# Nanobody variants at a helix and loop site on a bacterial CRM domain

A binder for this site on a bacterial CRM domain-containing protein has to cover exposed leucines and a phenylalanine that lie among acidic and basic side chains. Burying nonpolar surface is generally favorable, but stripping water from a nearby charge is costly unless the binder offers it a polar partner. The site also spans helices, strands and loops, so these demands must be met on an uneven surface.

Target sequence: MESGSEDQPRLTGAERSKLRSLAQTLDPKVFVGKAGVNTGIANLLAEAFRNADLVKVRFTAEREEMDKQAQELAKLTESEVIGSVGRTATFFKLGAEIE

Starting nanobody sequence: EVQLVESGGGLVQAGGSLRLSCAASGFISGGTVTGWYRQAPGKQRVVVASILEGGLARYANSVKGRFTISRDNAKNTVYLQMNSLKPEDTAVYYCARKTVLTTPKDASWGQGTQVTVSS

Structure prediction before any mutation:
Amino acid sequence: MESGSEDQPRLTGAERSKLRSLAQTLDPKVFVGKAGVNTGIANLLAEAFRNADLVKVRFTAEREEMDKQAQELAKLTESEVIGSVGRTATFFKLGAEIE
Amino acid sequence: EVQLVESGGGLVQAGGSLRLSCAASGFISGGTVTGWYRQAPGKQRVVVASILEGGLARYANSVKGRFTISRDNAKNTVYLQMNSLKPEDTAVYYCARKTVLTTPKDASWGQGTQVTVSS
Repeated sequence: MESGSEDQPRLTGAERSKLRSLAQTLDPKVFVGKAGVNTGIANLLAEAFRNADLVKVRFTAEREEMDKQAQELAKLTESEVIGSVGRTATFFKLGAEIE
Repeated sequence: EVQLVESGGGLVQAGGSLRLSCAASGFISGGTVTGWYRQAPGKQRVVVASILEGGLARYANSVKGRFTISRDNAKNTVYLQMNSLKPEDTAVYYCARKTVLTTPKDASWGQGTQVTVSS
């Protein structure tokens, strides 16, 4: 949908796979509780991105709801979910310090 | 450790183009991010473009459409093609290398190359 006027490279399958491998070394930095995703959680993830381009988030929700929450959180932070394991999902934002 | 050498800076008229190069010594691994930063006199160093080793790039809004970051893996070199240059682009340009797991303050930095855009 947003593909358009400027041809921007997208995260490739190979890049995504490598990022997932690196994510295995991460401890969660952001925790989503029973209240779910909101602007407060989005701000915490945005702050975490100041220290790395990959951030692991731990959820309390069941897998189907966790997936929905993760996509919502990615949209709010302009980041991308690159993978999930159990009740965690890892978010990627290249050069998050830009802006 | 990785050493980075920038080149390609100089004096150019507004509307002109320059191509900066960032040559790296040492090995590039997955998750490597190379960025171009610039620092105008009296200002903080800010990122203008970043590239992941596989080619994904992101740009500051002030340079989108005018600057292109690219990579030549065979030469272990990252480029910044700067078109439609404006006096506001005048700065020392630095390249930096880090990983997706680290902050810019822990990056390897080059020594910088001056870009001056005259009106």

All structures are computed, and every change in binding reflects how a prediction model rates the interface rather than a measurement. Residues are numbered sequentially along each chain, without an antibody numbering scheme. Each trial makes one or two swaps in the working design, the best nanobody so far, and is compared with it. Swaps carry forward only where stated.

## CDR2 and CDR3 across the site

Trial 1 swaps Glu53 to Arg and Arg58 to Asn in CDR2, and predicted binding is essentially unchanged. Either side chain at position 53 only grazes target Glu15. Asn58 stays against target Leu94, adds a hydrogen bond to its backbone and removes a positive charge near target Lys93, while binder Leu52 gains contact with target Phe92 and Leu94. These apparent gains bring no net benefit, and the starting design is retained.

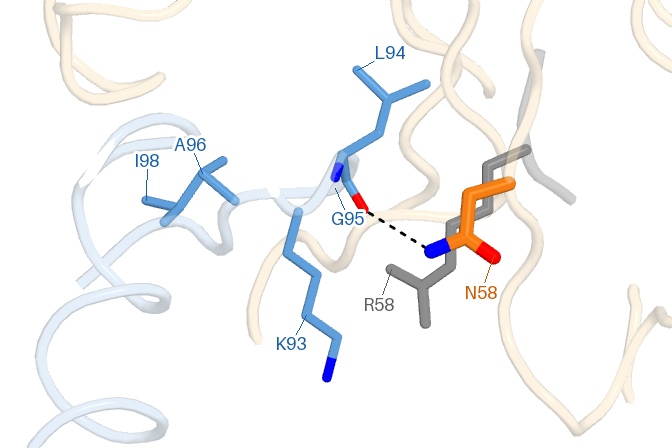
Arg58 to Asn near target Lys93 and Leu94, with the old side chain in gray, the new one in orange and target residues in blue. In every panel, a dashed line is a polar contact in that particular model; only those that persist from model to model count as bonds in the text.

In trial 2, Leu56 to Trp and Val100 to His give a far poorer predicted binder. Leu56 in CDR2 originally rests against target Pro9, Arg10, Leu11 and Phe92. Val100 in CDR3 meets target Leu19, Asp53 and Leu54, pairing its backbone with the latter two. The variant cannot be placed reliably on the target. The larger rings may not fit, but neither can be blamed individually.

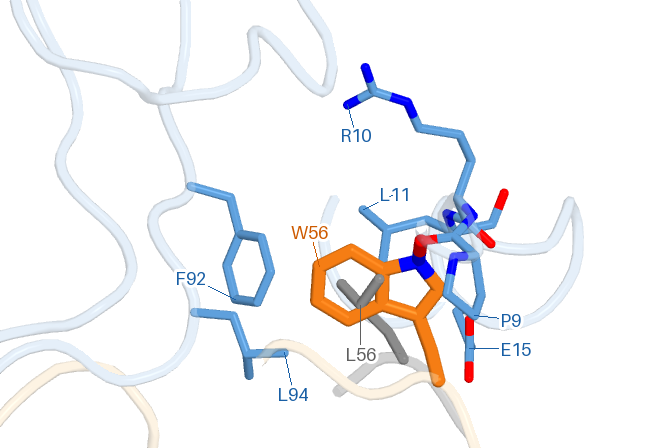
Leu56 to Trp among target Pro9, Arg10, Leu11 and Phe92.

## The target helix and its flanking loops

Trial 3 changes only Gly31 to Ile, in CDR1, and is expected to enhance affinity. Glycine scarcely reaches target Lys18 and Leu22, whereas isoleucine lies against both and against Leu19. Covering this largely nonpolar patch of helix probably explains the gain. Elsewhere, binder Leu52 picks up target Phe92 and Leu94, and binder Val100 loses its contact and backbone bond with target Leu54. Ile31 enters the working design.

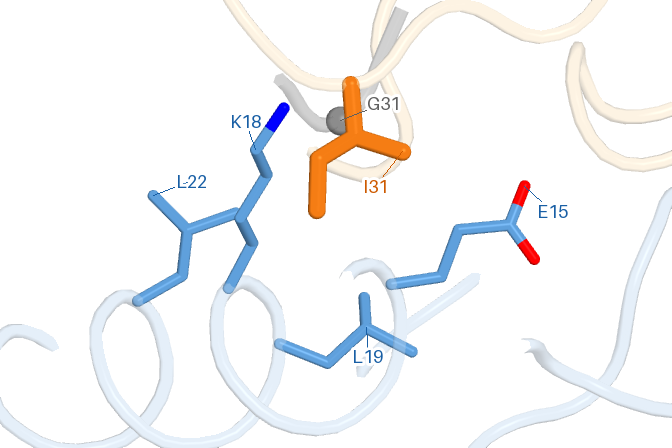
Gly31 to Ile beside target Lys18, Leu19 and Leu22.

Trial 4 pairs Gly54 to Ile with Lys98 to Thr and is predicted to destabilize the complex severely. Before the swaps, the Gly54 backbone in CDR2 hydrogen bonds to target Glu15, and Lys98 in CDR3 forms a salt bridge with target Asp53. No dependable binding arrangement emerges afterward. Threonine cannot supply the charge, and isoleucine may distort the CDR2 turn, so both polar anchors could be affected.

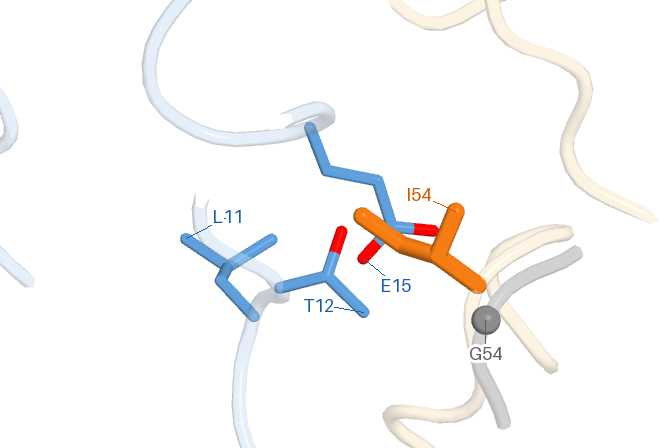
Gly54 to Ile, overlaid on the earlier design's pose, near target Leu11, Thr12 and Glu15.

With Ile31 to Val and Leu56 to Ser, the variant in trial 5 is expected to be a stronger binder. Val31 still covers target Lys18 and Leu22 but no longer reaches Leu19. Where Leu56 leans on target Arg10, Leu11 and Leu94, serine keeps the Leu11 contact and hydrogen bonds to the Arg10 backbone. It also bonds to target Glu15 through both side chain and backbone, and binder Gly55 gains a backbone bond to the same glutamate. This polar network plausibly drives the improvement, although neither swap is tested alone. Both are kept.

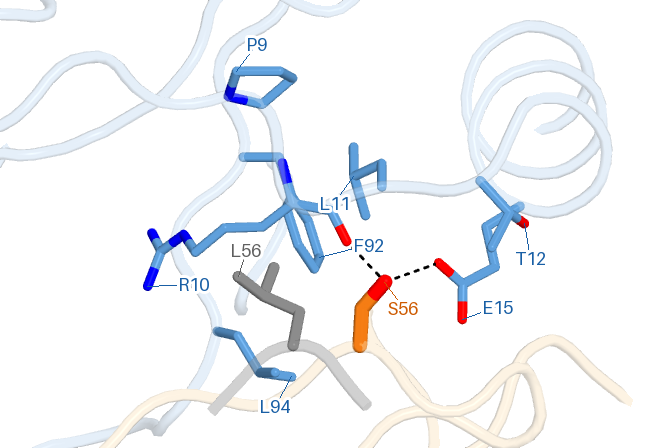
Leu56 to Ser with target Arg10, Leu11 and Glu15.

Predicted binding is greatly reduced by Val31 to Gly together with Pro104 to Ser in trial 6. Gly31 gives up target Leu22 and only brushes Lys18. In CDR3, Ser104 trades the proline's contact with target Ala96 for hydrogen bonds to Glu97, while binder Val47 and Arg58 reach target Ile98. A penalty for uncovering the helix would agree with trial 3, and losing the rigidity of proline may add to it.

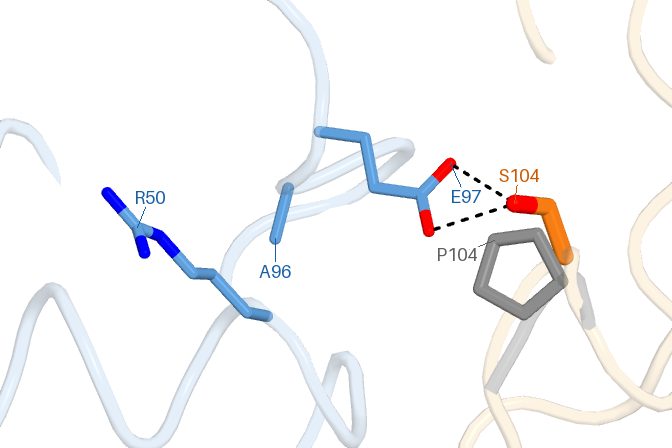
Pro104 to Ser near target Arg50, Ala96 and Glu97.

Trial 7, Val31 to Met with Thr102 to Phe, yields a much poorer predicted binder. Methionine keeps target Lys18 but contacts Glu15 and Leu19 in place of Leu22. Binder position 102 remains at the fringe of target Asn51 and Ala52, so the new ring finds little to cover, and binder Pro104 loses target Ala96. Either the altered helix contact or a disturbed CDR3 could be responsible.

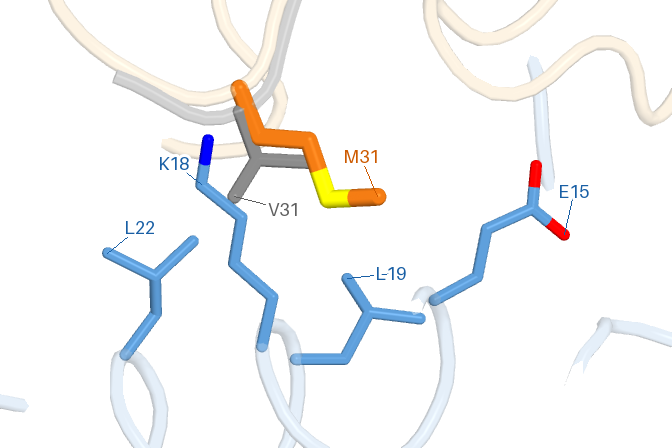
Val31 to Met alongside target Glu15, Lys18, Leu19 and Leu22.

## CDR3 around target Asp53

Trial 8 makes the single swap Val100 to Ile, which is expected to reduce affinity sharply. Isoleucine preserves the contacts with target Leu19 and Asp53, including the backbone pairing with Asp53, and also reaches Leu22 and Leu54. However, the backbone hydrogen bond between binder Thr103 and target Asn51 disappears. One extra carbon may be enough to displace the loop, at a cost that the added nonpolar contact does not repay.

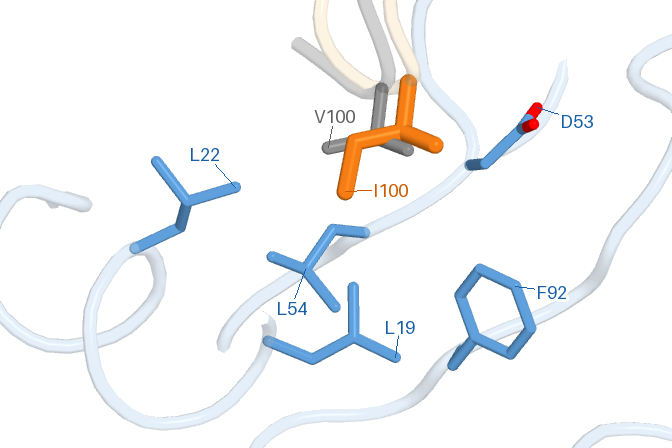
Val100 to Ile among target Leu19, Leu22, Asp53, Leu54 and Phe92.

In trial 9, Val31 to Met is combined with Lys98 to Arg, and predicted binding is reduced. Arginine maintains the salt bridge to target Asp53, and methionine again exchanges target Leu22 for Glu15 and Leu19. Binder Val47 gains target Glu97, but binder Thr103 loses its backbone bond to target Asn51. Both Met31 variants fall behind, which suggests a poor fit for the long side chain, though each carries a second swap.

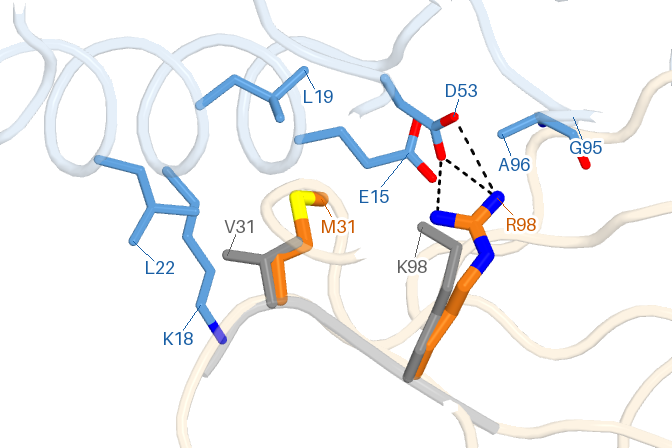
Val31 to Met and Lys98 to Arg, with target Glu15, Lys18, Leu19, Leu22 and Asp53.

## CDR2 between target Glu15 and Leu94

Ile51 to Trp, alone in trial 10, is predicted to destabilize the complex. Neither side chain makes more than glancing contact with target Leu94. Binder Gly54 loses its hydrogen bond to target Glu15, while binder Arg58 gains a salt bridge with target Glu78. The effect is probably indirect, with the bulky ring altering how CDR2 sits.

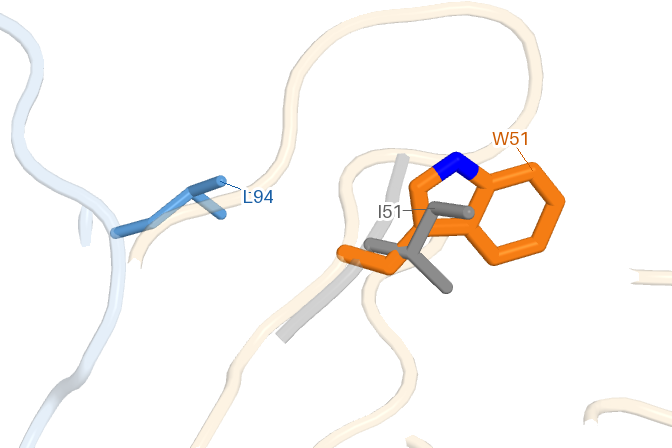
Ile51 to Trp near target Leu94.

Trial 11 introduces Ser50 to Ile and Gly54 to Arg, and the result is expected to be a much weaker binder. Ile50 keeps the serine's contact with target Leu94 and adds Gly95. Arg54 lies against target Glu15 but, despite its opposite charge, forms no salt bridge. The backbone bonds from binder positions 54 and 55 to that glutamate are lost, as is the contact of binder Pro104 with target Ala96. Disruption of the turn is a likely contributor.

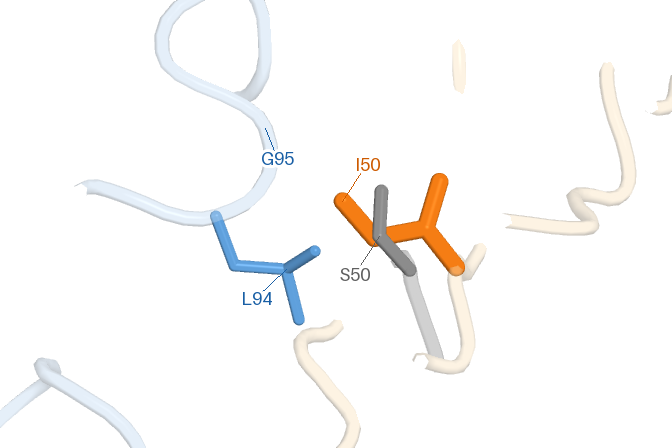
Ser50 to Ile beside target Leu94 and Gly95.

Trial 12 tests Gly55 to Asn by itself and gives a poorer predicted binder. The glycine backbone hydrogen bonds to target Glu15, whereas asparagine hardly meets it, and neighboring binder Ser56 also loses its backbone bond there. Glycine adopts backbone angles that most residues find strained, which may let this turn aim its amide groups at the carboxylate.

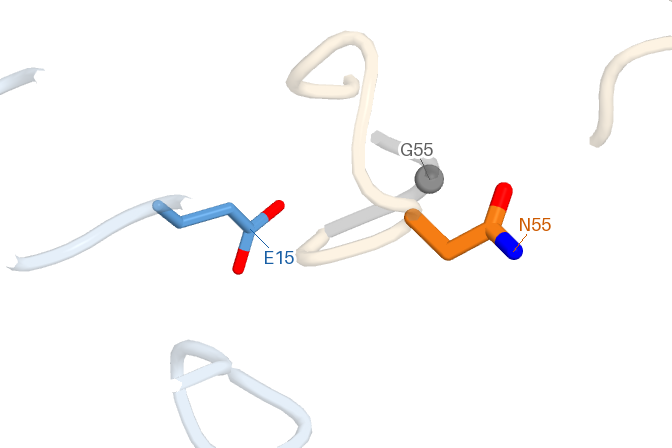
Gly55 to Asn next to target Glu15.

Gly54 to Phe and Arg58 to Asn, in trial 13, are expected to reduce affinity. Phenylalanine rests on target Glu15 and Lys18 but lacks the glycine's hydrogen bond. Asn58 keeps the arginine's contact and hydrogen bond with target Leu94, touches Pro9 in place of Lys93, and removes a positive charge near target Arg10 and Lys93. Binder Leu52 loses target Leu94, and binder Val47 gains target Glu97. Since Asn58 is part of a neutral pair in trial 1, suspicion falls more on Phe54.

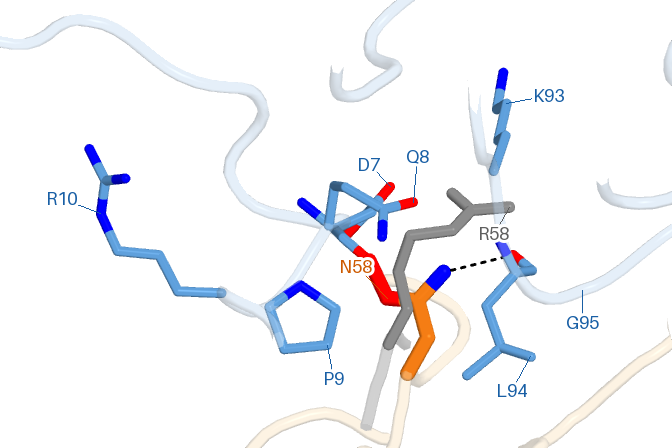
Arg58 to Asn with target Pro9, Arg10, Lys93 and Leu94.

## The nonpolar center and its polar rim

Trial 14 swaps Val100 to Leu and Leu101 to Arg, and predicted binding is strongly reduced. Leu100 touches target Leu19, Asp53 and Phe92 but loses the valine's backbone pairing with Asp53. Arg101 abandons the leucine's contact with target Leu54 and finds no consistent partner. The nanobody moves on the target, and its Thr103 loses the backbone bond to target Asn51. Extra bulk and a charge at a nonpolar contact may both unseat CDR3.

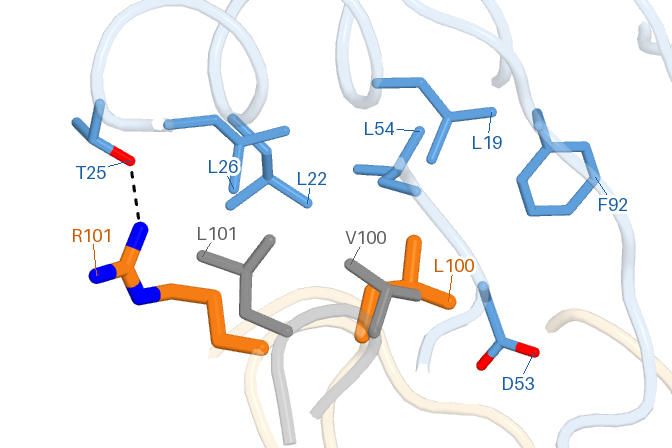
Val100 to Leu and Leu101 to Arg among target Leu19, Leu26, Asp53, Leu54 and Phe92.

In trial 15, the variant with Gly55 to Thr and Thr102 to Asn is expected to be a weaker binder. Thr55 offers target Glu15 a side-chain hydrogen bond, but the backbone bonds from binder positions 54 and 55 vanish. Binder position 102 still only skims target Asn51 and Ala52. As in trial 12, the turn seems to hold the glutamate best with glycine.

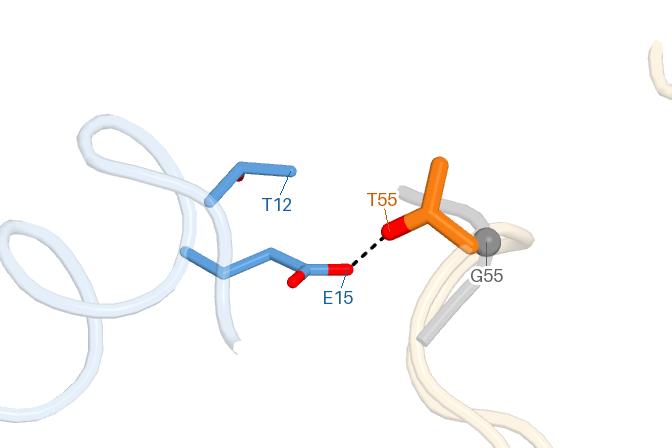
Gly55 to Thr near target Thr12 and Glu15.

Trial 16 combines Ser56 to Lys with Val100 to Tyr and is predicted to destabilize the complex greatly. Lysine retains contact with target Leu11 but none of the serine's hydrogen bonds to Arg10 or Glu15. Tyrosine keeps the backbone pairing with target Asp53 and extends to Leu22 and Phe92. The nanobody nevertheless settles differently, with its Gly55 and Thr103 losing their bonds to target Glu15 and Asn51, respectively. Lost hydrogen bonds appear to outweigh the added contact.

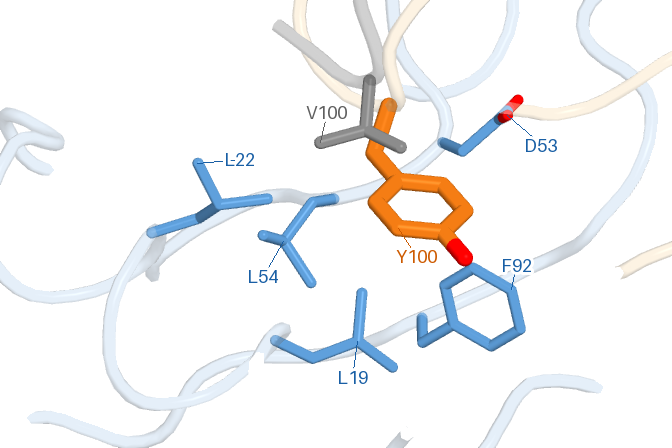
Val100 to Tyr with target Leu19, Leu22, Asp53 and Phe92.

Trial 17 swaps Arg58 to Glu and Thr103 to Ser, and predicted binding is improved. Glu58 stays against target Leu94, giving up the arginine's hydrogen bond there and its contact with Lys93. It also removes a like charge from the vicinity of target Arg10 and Lys93, though no salt bridge forms. Ser103 preserves the contact and backbone bond with target Asn51, and binder Val47 gains target Gly95. A negative charge may suit this basic patch better than arginine or neutral asparagine, but the serine could also contribute. Both swaps join the working design.

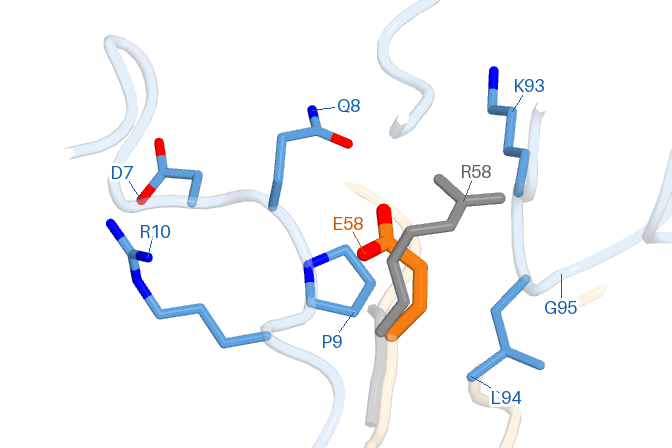
Arg58 to Glu near target Arg10, Lys93 and Leu94.

Leu52 to Asp and Leu101 to Phe, in trial 18, produce a far poorer predicted binder. In the working design, Leu52 sits against target Glu15, Phe92 and Leu94, and Leu101 against target Leu54. The variant has no trustworthy modelled placement. Aspartate would bring a negative charge beside a glutamate and nonpolar residues, and phenylalanine may crowd CDR3, but their effects cannot be separated.

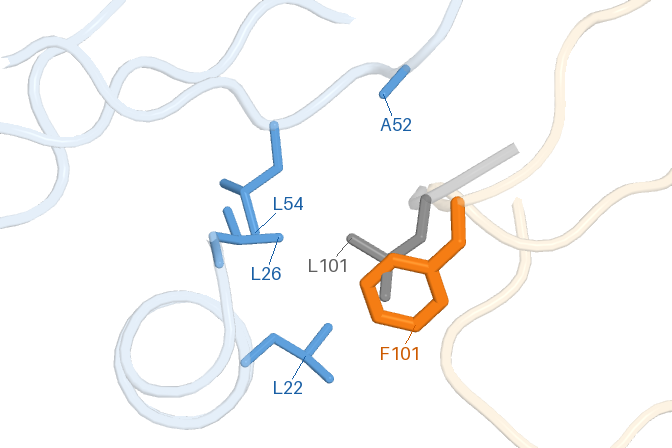
Leu101 to Phe, overlaid on the earlier design's pose, with target Leu22, Leu26, Ala52 and Leu54.

## The interface as a whole

The best design overall comes from trial 17 and is expected to be a far stronger binder than the start. Its net swaps are Gly31 to Val, Leu56 to Ser, Arg58 to Glu and Thr103 to Ser.

Final nanobody sequence: EVQLVESGGGLVQAGGSLRLSCAASGFISGVTVTGWYRQAPGKQRVVVASILEGGSAEYANSVKGRFTISRDNAKNTVYLQMNSLKPEDTAVYYCARKTVLTSPKDASWGQGTQVTVSS

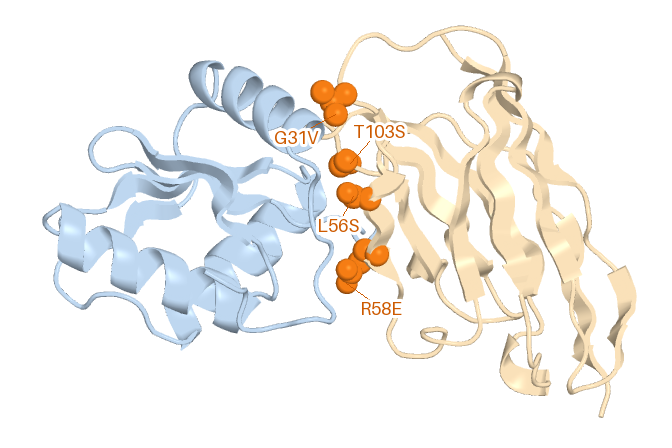
The final complex, with the target in pale blue, the binder in pale orange and side chains that differ from the start as orange spheres.

The predictions favor a binder that covers the target's nonpolar patches with modest aliphatic side chains. These are valine or isoleucine at position 31 against target Lys18 and Leu22, leucine at 52 against target Phe92 and Leu94, valine at 100 against target Leu19, and leucine at 101 against target Leu54.

Around these patches, they favor small residues and well-placed polar groups. Binder Gly54, Gly55 and Ser56 hold target Glu15, Lys98 and the Val100 backbone of the binder engage target Asp53, and the binder backbone at 103 pairs with target Asn51. Glutamate at binder position 58 appears to suit the basic rim, although it is tested only alongside Ser103.

The predictions argue most directly against replacing binder Gly55, enlarging Val100 or putting tryptophan at 51. Paired swaps also caution against replacing binder Gly54, using methionine at 31 or adding charge at the nonpolar contacts. At this site, extra side-chain contact is repeatedly a poor predicted trade for the backbone hydrogen bonds that seat CDR2 and CDR3.